Designing a nanobody against the 4-fold beta flower protein from Mucilaginibacter

Target sequence: METSIYGTDGRANMYIADDSETIYTWEGYAVCYLVDEKIYCWRGKHLGWFLNGILYDLDGYRIGYTQDMYPRIRYTERTKWTKKTKRTKYTRQTARTRPTLKTSESTADLEKYFSQDH

Starting nanobody, numbered sequentially along the chain: QVKLEESGGGSVQTGGSLRLTCAASGRTSSIAIVGWFRQAPGKEREFVSGIDWSDDDTGYADSVKGRFTISRDNAKNTVDLQMNSLKPEDTAIYYCAAAKSYYGAGRPSGYDYWGQGTQVTVSS

All structures and binding outcomes here come from computed models of the complex, and none is measured.

1. Problem: The binder's A105, in CDR3, rests against target E27 and hydrogen-bonds to it through the backbone. What does the replacement A105S do? Solution: The variant is predicted to bind far better and becomes the incumbent. S105 keeps both contacts and adds a side-chain hydrogen bond to E27, while the backbones of binder G104 and G106 gain bonds to target E27 and R11, respectively. A small hydroxyl probably suits the carboxylate and helps settle the surrounding loop.

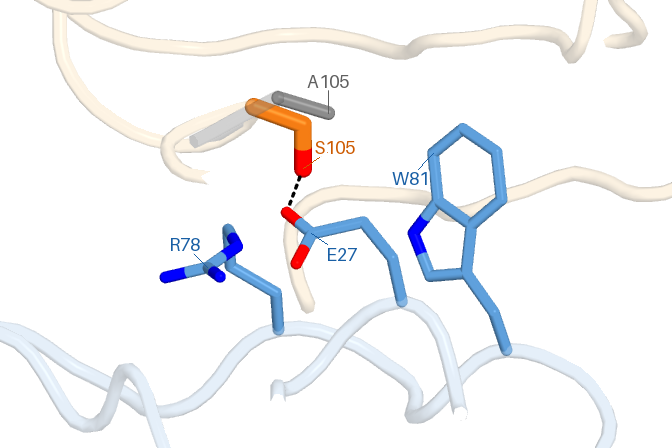
A105S near target E27, R78 and W81, with the old side chain gray, the new one orange and target residues blue. Here and below, any dashes link polar atoms that lie close in one sampled model; the discussion ignores those that don't recur across predictions.

2. Problem: In CDR2, binder T58 grazes target K80 and W81, and binder G59 grazes T79 and W81. In CDR3, R107 lies against target R11 and forms salt bridges with D109 and E111. How do T58N, G59N and R107F fare together? Solution: They are computed to be strongly unfavorable, and the incumbent stays. No reliable pose emerges. Phenylalanine cannot form arginine's salt bridges, a plausible cause, though the asparagines may contribute.

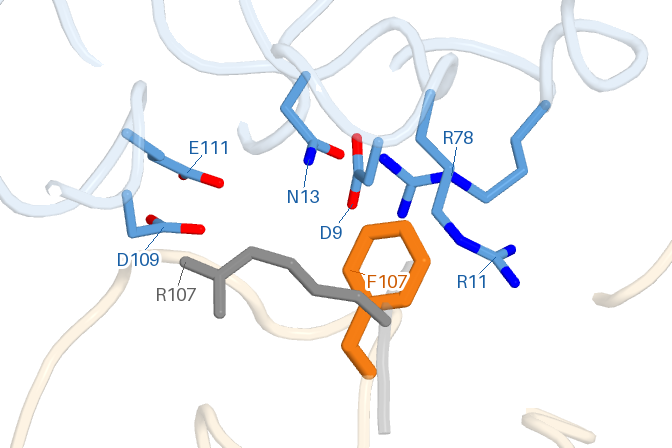
R107F with target R11, D109 and E111.

3. Problem: The binder's G50, in CDR2, makes only marginal contact with target W81. What follows from G50R? Solution: This replacement alone is predicted to bind far worse and is dropped. The modelled complex is too uncertain to show new contacts. Arginine can stack on tryptophan, but there may be no room for a long, charged side chain here.

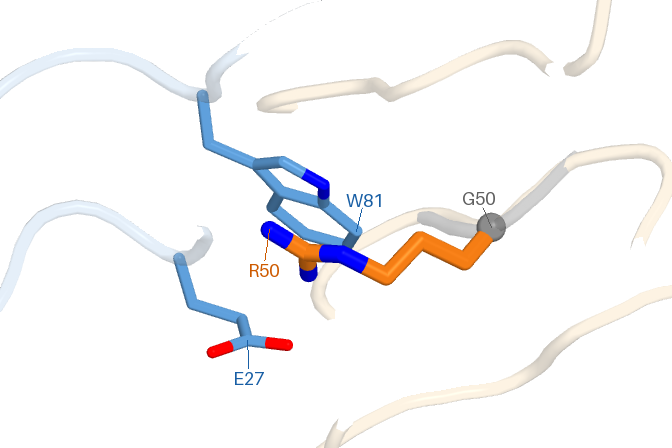
G50R overlaid on the earlier design's pose, with target E27 and W81.

4. Problem: Binder Y102, in CDR3, leans on target Y29, and the backbone of binder G106 hydrogen-bonds to target R11. What happens with Y102R and G106L? Solution: The pair is computed to be highly unfavorable, so the incumbent stands. Without a dependable pose, the cause is a matter of inference: arginine removes an aromatic partner for Y29, and leucine may crowd a turn that relies on glycine's flexibility.

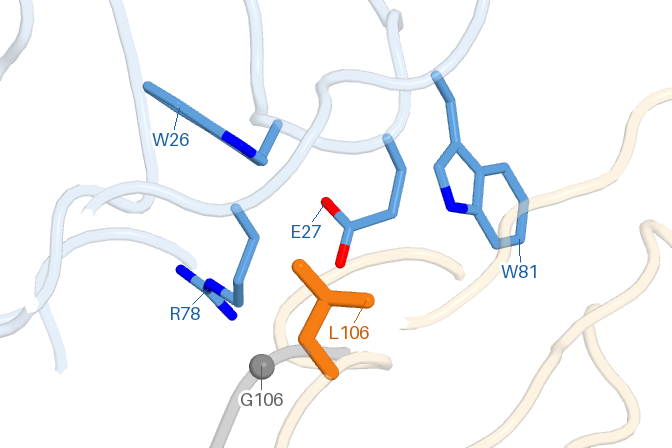
G106L among target W26, E27, R78 and W81.

5. Problem: Binder G50 just reaches target W81, while Y103 in the incumbent's CDR3 lies against target E111, K112 and S115, all in a helix. Do G50L and Y103M help or hurt? Solution: The variant is predicted to bind much worse and is set aside, with no trustworthy placement on the target. Bulk at position 50 would fit the result for arginine, but losing the ring against the helix could also matter.

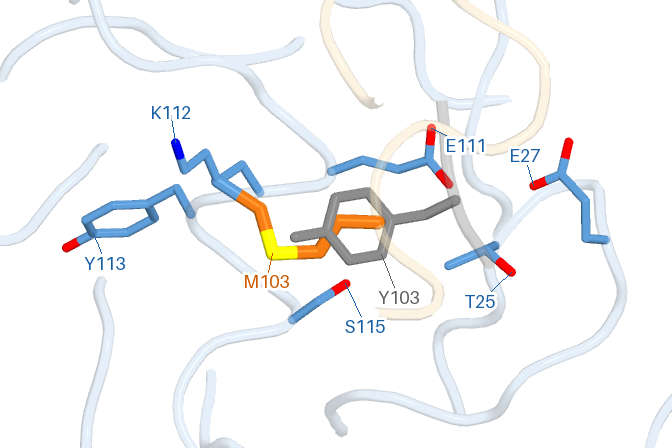
Y103M beside target E111, K112 and S115.

6. Problem: Binder D57, in CDR2, contacts target W81 and T82, hydrogen-bonds to the side chain and backbone of T82, and forms a salt bridge with K84. Binder K100, in CDR3, has no stable target contact. What comes of D57S with K100E? Solution: The design is predicted to bind better, and both replacements enter the incumbent. S57 hydrogen-bonds to K84. Binder D52 gains a hydrogen bond to target Y29, contact with W81 and a salt bridge to K84, although binder G106 loses its bond to target R11. The neutral serine may let D52 take over as the lysine's partner, but an indirect effect of K100E cannot be excluded.

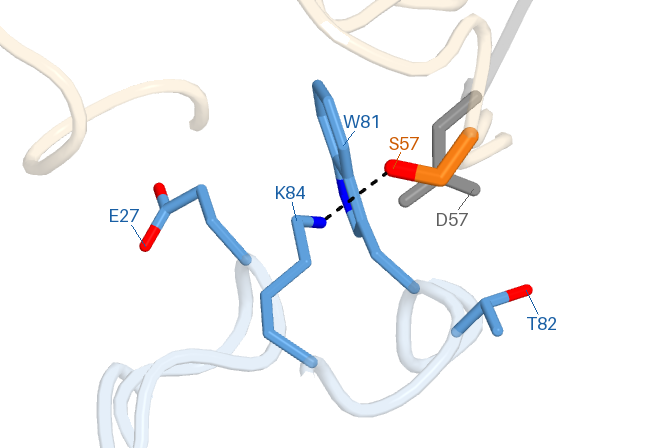
D57S with target W81, T82 and K84.

7. Problem: Binder D55, in CDR2, sits against target K84 and forms a salt bridge with it. Binder T58 skims target K80 and W81, and binder Y102 rests on target Y29. How do D55E, T58F and Y102H compare with the incumbent? Solution: Together they are computed to be favorable, and all are carried forward. H102 stays against Y29 and adds a hydrogen bond to it, E55 touches K84 without the salt bridge, and F58 remains peripheral. Binder S57 gains a bond to the backbone of target T82, and binder G106 regains its bond to target R11, while binder D52 loses its W81 contact and K84 salt bridge. The new hydrogen bonds may outweigh the lost charge pairs, though no single replacement can take the credit.

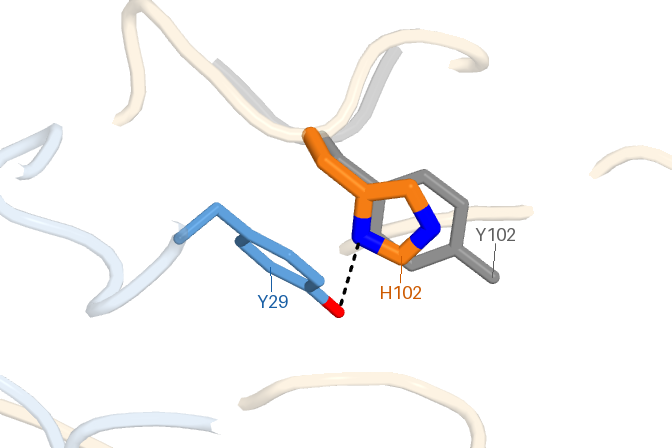
Y102H next to target Y29.

8. Problem: Binder H102 touches and hydrogen-bonds to target Y29, and binder Y103 lies along the target helix. Binder S105 bonds to target E27 through backbone and side chain, and nestles against E27 and W81. What is the effect of H102Y, Y103G and S105W? Solution: The incumbent remains, as this variant is predicted to bind far worse and has no clear pose. Tyrosine at 102 is tolerated in earlier designs, so suspicion falls on stripping the ring from 103 or forcing a large one into 105.

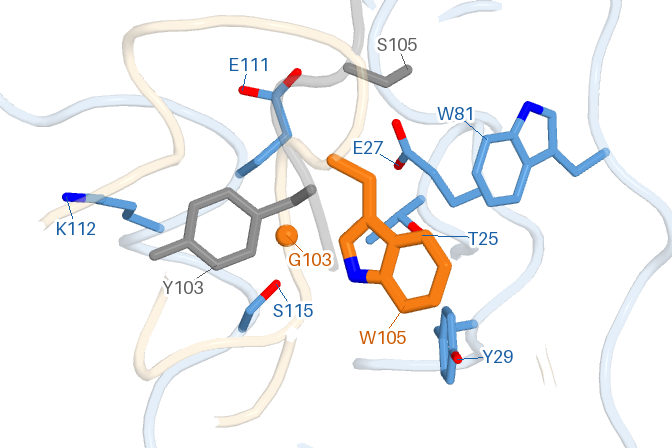
S105W and Y103G with target E27, W81, E111, K112 and S115.

9. Problem: Binder G106 makes a backbone hydrogen bond to target R11, and binder R107 lies against R11 while pairing with target D109 and E111. Where do G106Q and R107N lead? Solution: The combination is computed to be very unfavorable and is discarded. Its contacts cannot be assigned with confidence. Asparagine is short and uncharged, so it presumably gives up the salt bridges, and glutamine may distort the neighboring turn.

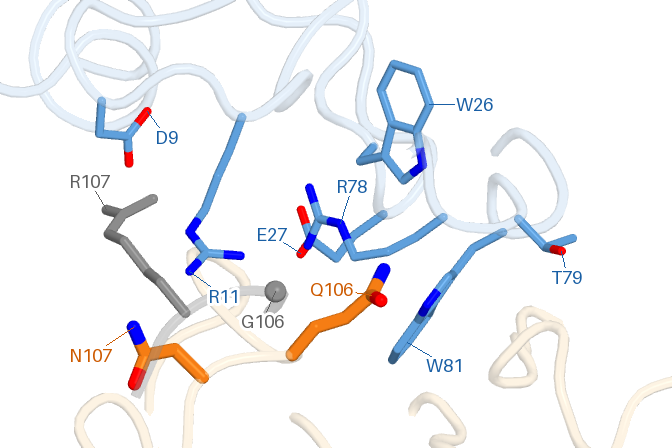
G106Q and R107N near target D9, R11, E27 and R78.

10. Problem: Binder I33, in CDR1, presses on target W81, and binder Y103 meets target E111, K112 and S115. What do I33L and Y103M change? Solution: The variant is predicted to bind much worse, and neither replacement is kept. L33 still touches W81, but M103 reaches only K112, and the binder's framework residue D62 loses contact with target T76. A flexible methionine probably covers the helix less well than a broad ring, although leucine's different shape may share the blame.

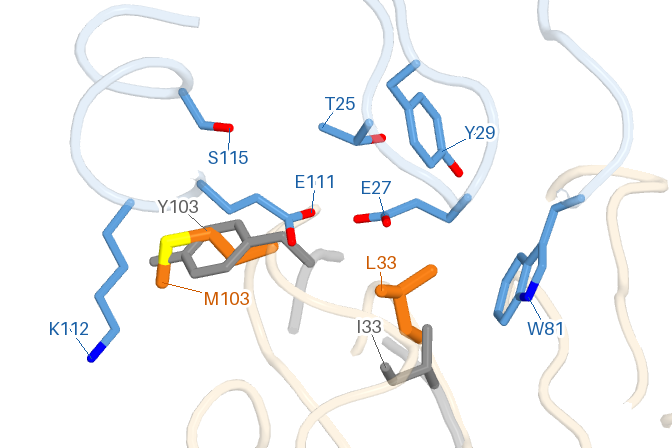
Y103M and I33L with target W81, E111, K112 and S115.

11. Problem: Binder D56, in CDR2, only brushes target T82, whereas binder S105 hydrogen-bonds to target E27 and touches W81. How does the design respond to D56Y and S105G? Solution: These replacements are computed to be strongly unfavorable, leaving the incumbent in place. No convincing complex is found. Glycine removes the hydroxyl that bonds to E27 and may loosen the loop, while the part played by tyrosine is unresolved.

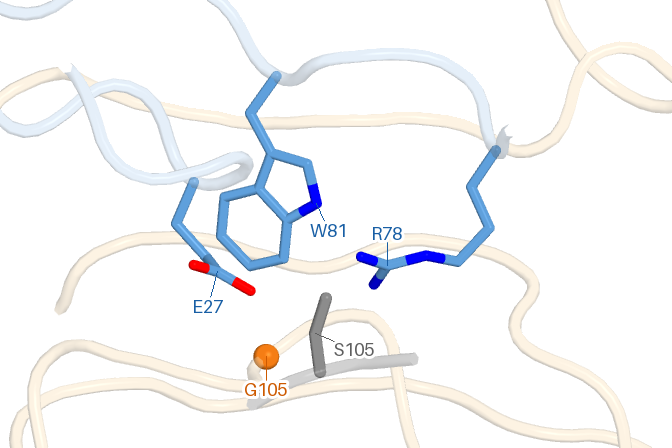
S105G beside target E27, R78 and W81.

12. Problem: Binder F58 lightly touches target K80 and W81, and binder S105 sits against target E27 and W81. What about F58L with S105F? Solution: Predicted to bind far worse, the variant is not retained, and its placement is uncertain. Phenylalanine cannot supply serine's side-chain hydrogen bond and may be too large for the site, which seems a likelier cause than the change at peripheral position 58.

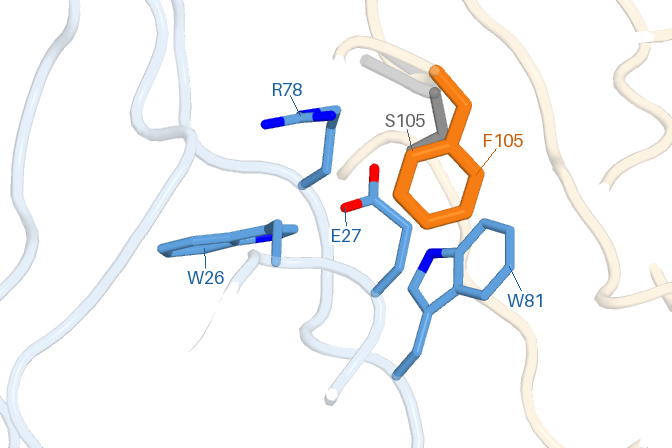
S105F overlaid on the earlier design's pose, with target W26, E27, R78 and W81.

13. Problem: Binder G50 grazes target W81, binder H102 rests on and bonds to target Y29, and the backbone of binder G106 bonds to target R11. What results from G50D, H102F and G106D? Solution: The set is computed to be highly unfavorable and is dropped, with no reliable geometry to inspect. Phenylalanine lacks histidine's hydrogen-bonding nitrogens, and the aspartates may bring unwelcome bulk and negative charge near target E27. This trial cannot separate those effects.

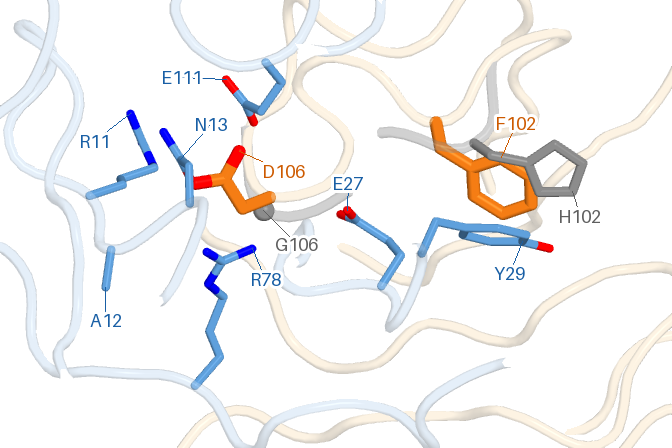
G106D and H102F overlaid on the earlier design's pose, with target R11, E27 and Y29.

14. Problem: Binder S57 hydrogen-bonds to target K84 and the backbone of T82, while binder S105 engages target E27 and W81. How do S57D and S105F perform? Solution: The variant is predicted to bind much worse, and the incumbent holds. The model settles on no credible pose. Since earlier designs accommodate aspartate at 57, the more probable culprit is phenylalanine at 105, shared with trial 12.

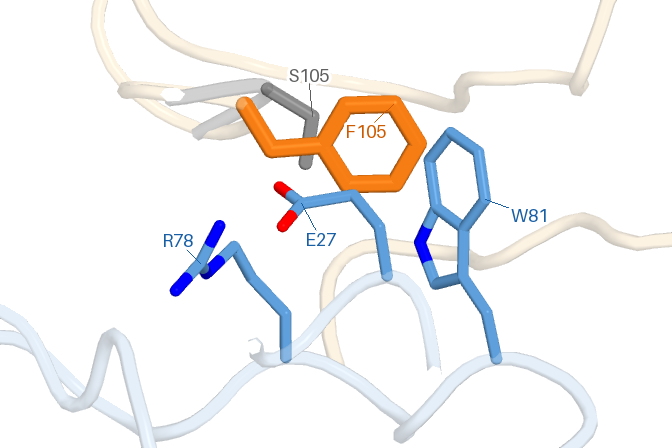
S105F overlaid on the earlier design's pose, beside target E27, R78 and W81.

15. Problem: Binder G50 has glancing contact with target W81, and binder S57 bonds to target T82 and K84. What do G50R and S57G do together? Solution: They are computed to be very unfavorable and are not adopted. No dependable contacts emerge. G50R is damaging by itself in trial 3 and may suffice as an explanation, though losing the hydroxyl at 57 could add to the cost.

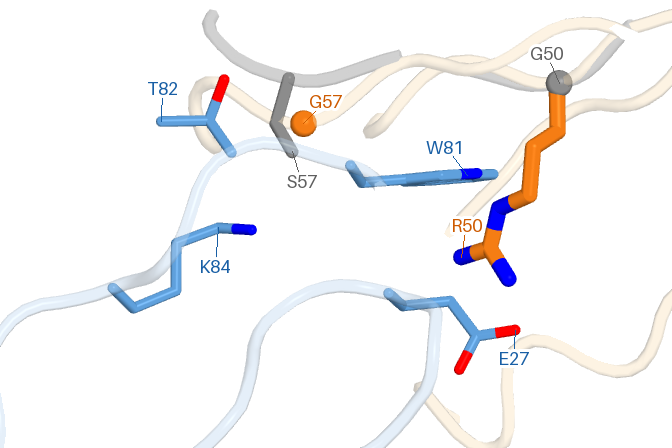
G50R and S57G overlaid on the earlier design's pose, with target W81, T82 and K84.

The best design overall is the incumbent from trial 7, carrying D55E, D57S, T58F, K100E, Y102H and A105S. It is predicted to bind far better than the starting nanobody, and its interface is modelled with confidence.

Final sequence: QVKLEESGGGSVQTGGSLRLTCAASGRTSSIAIVGWFRQAPGKEREFVSGIDWSEDSFGYADSVKGRFTISRDNAKNTVDLQMNSLKPEDTAIYYCAAAESHYGSGRPSGYDYWGQGTQVTVSS

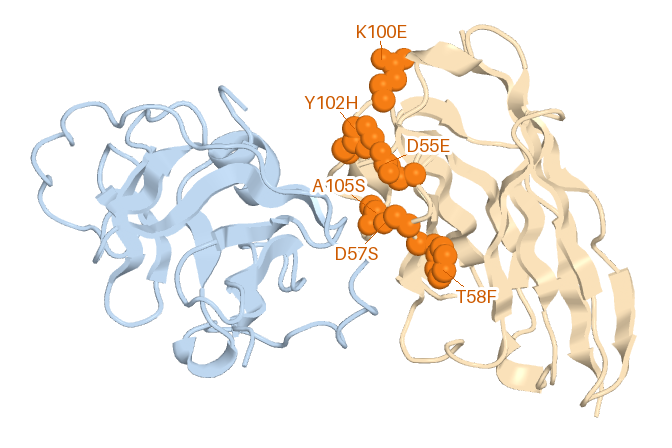
The whole final complex, with the target pale blue, the binder pale orange and side chains that differ from the start as orange spheres.

What, then, does this target want from a binder? The predictions favor a closely fitted CDR3. The clearest preference is for a small hydrogen-bond donor, serine, at binder position 105, facing target E27. Around it, the favored design has histidine at 102 to touch and bond with target Y29, tyrosine at 103 to cover the helix, and glycines at 104 and 106 whose backbones bond to target E27, E111 and R11. Arginine at 107 supplies a positive charge for target D109 and E111. Support for these neighbors comes from modelled contacts and combined replacements, so it is less direct.

Outside CDR3, the favored design keeps hydrophobic I33 against target W81, and uses polar D52 and S57 to bond with target Y29, T82 and K84, with binder E55 also resting on K84. Framework residues E44, F47, Y60, D62 and K65, never varied here, hold the target loop from Y75 to T79. The predictions disfavor arginine at binder position 50 and, less certainly, other side chains at 50 or 106, large rings or glycine at 105, and loss of the ring at 103 or the charge at 107. As G50 shows, a residue that scarcely touches the target is not necessarily free to change.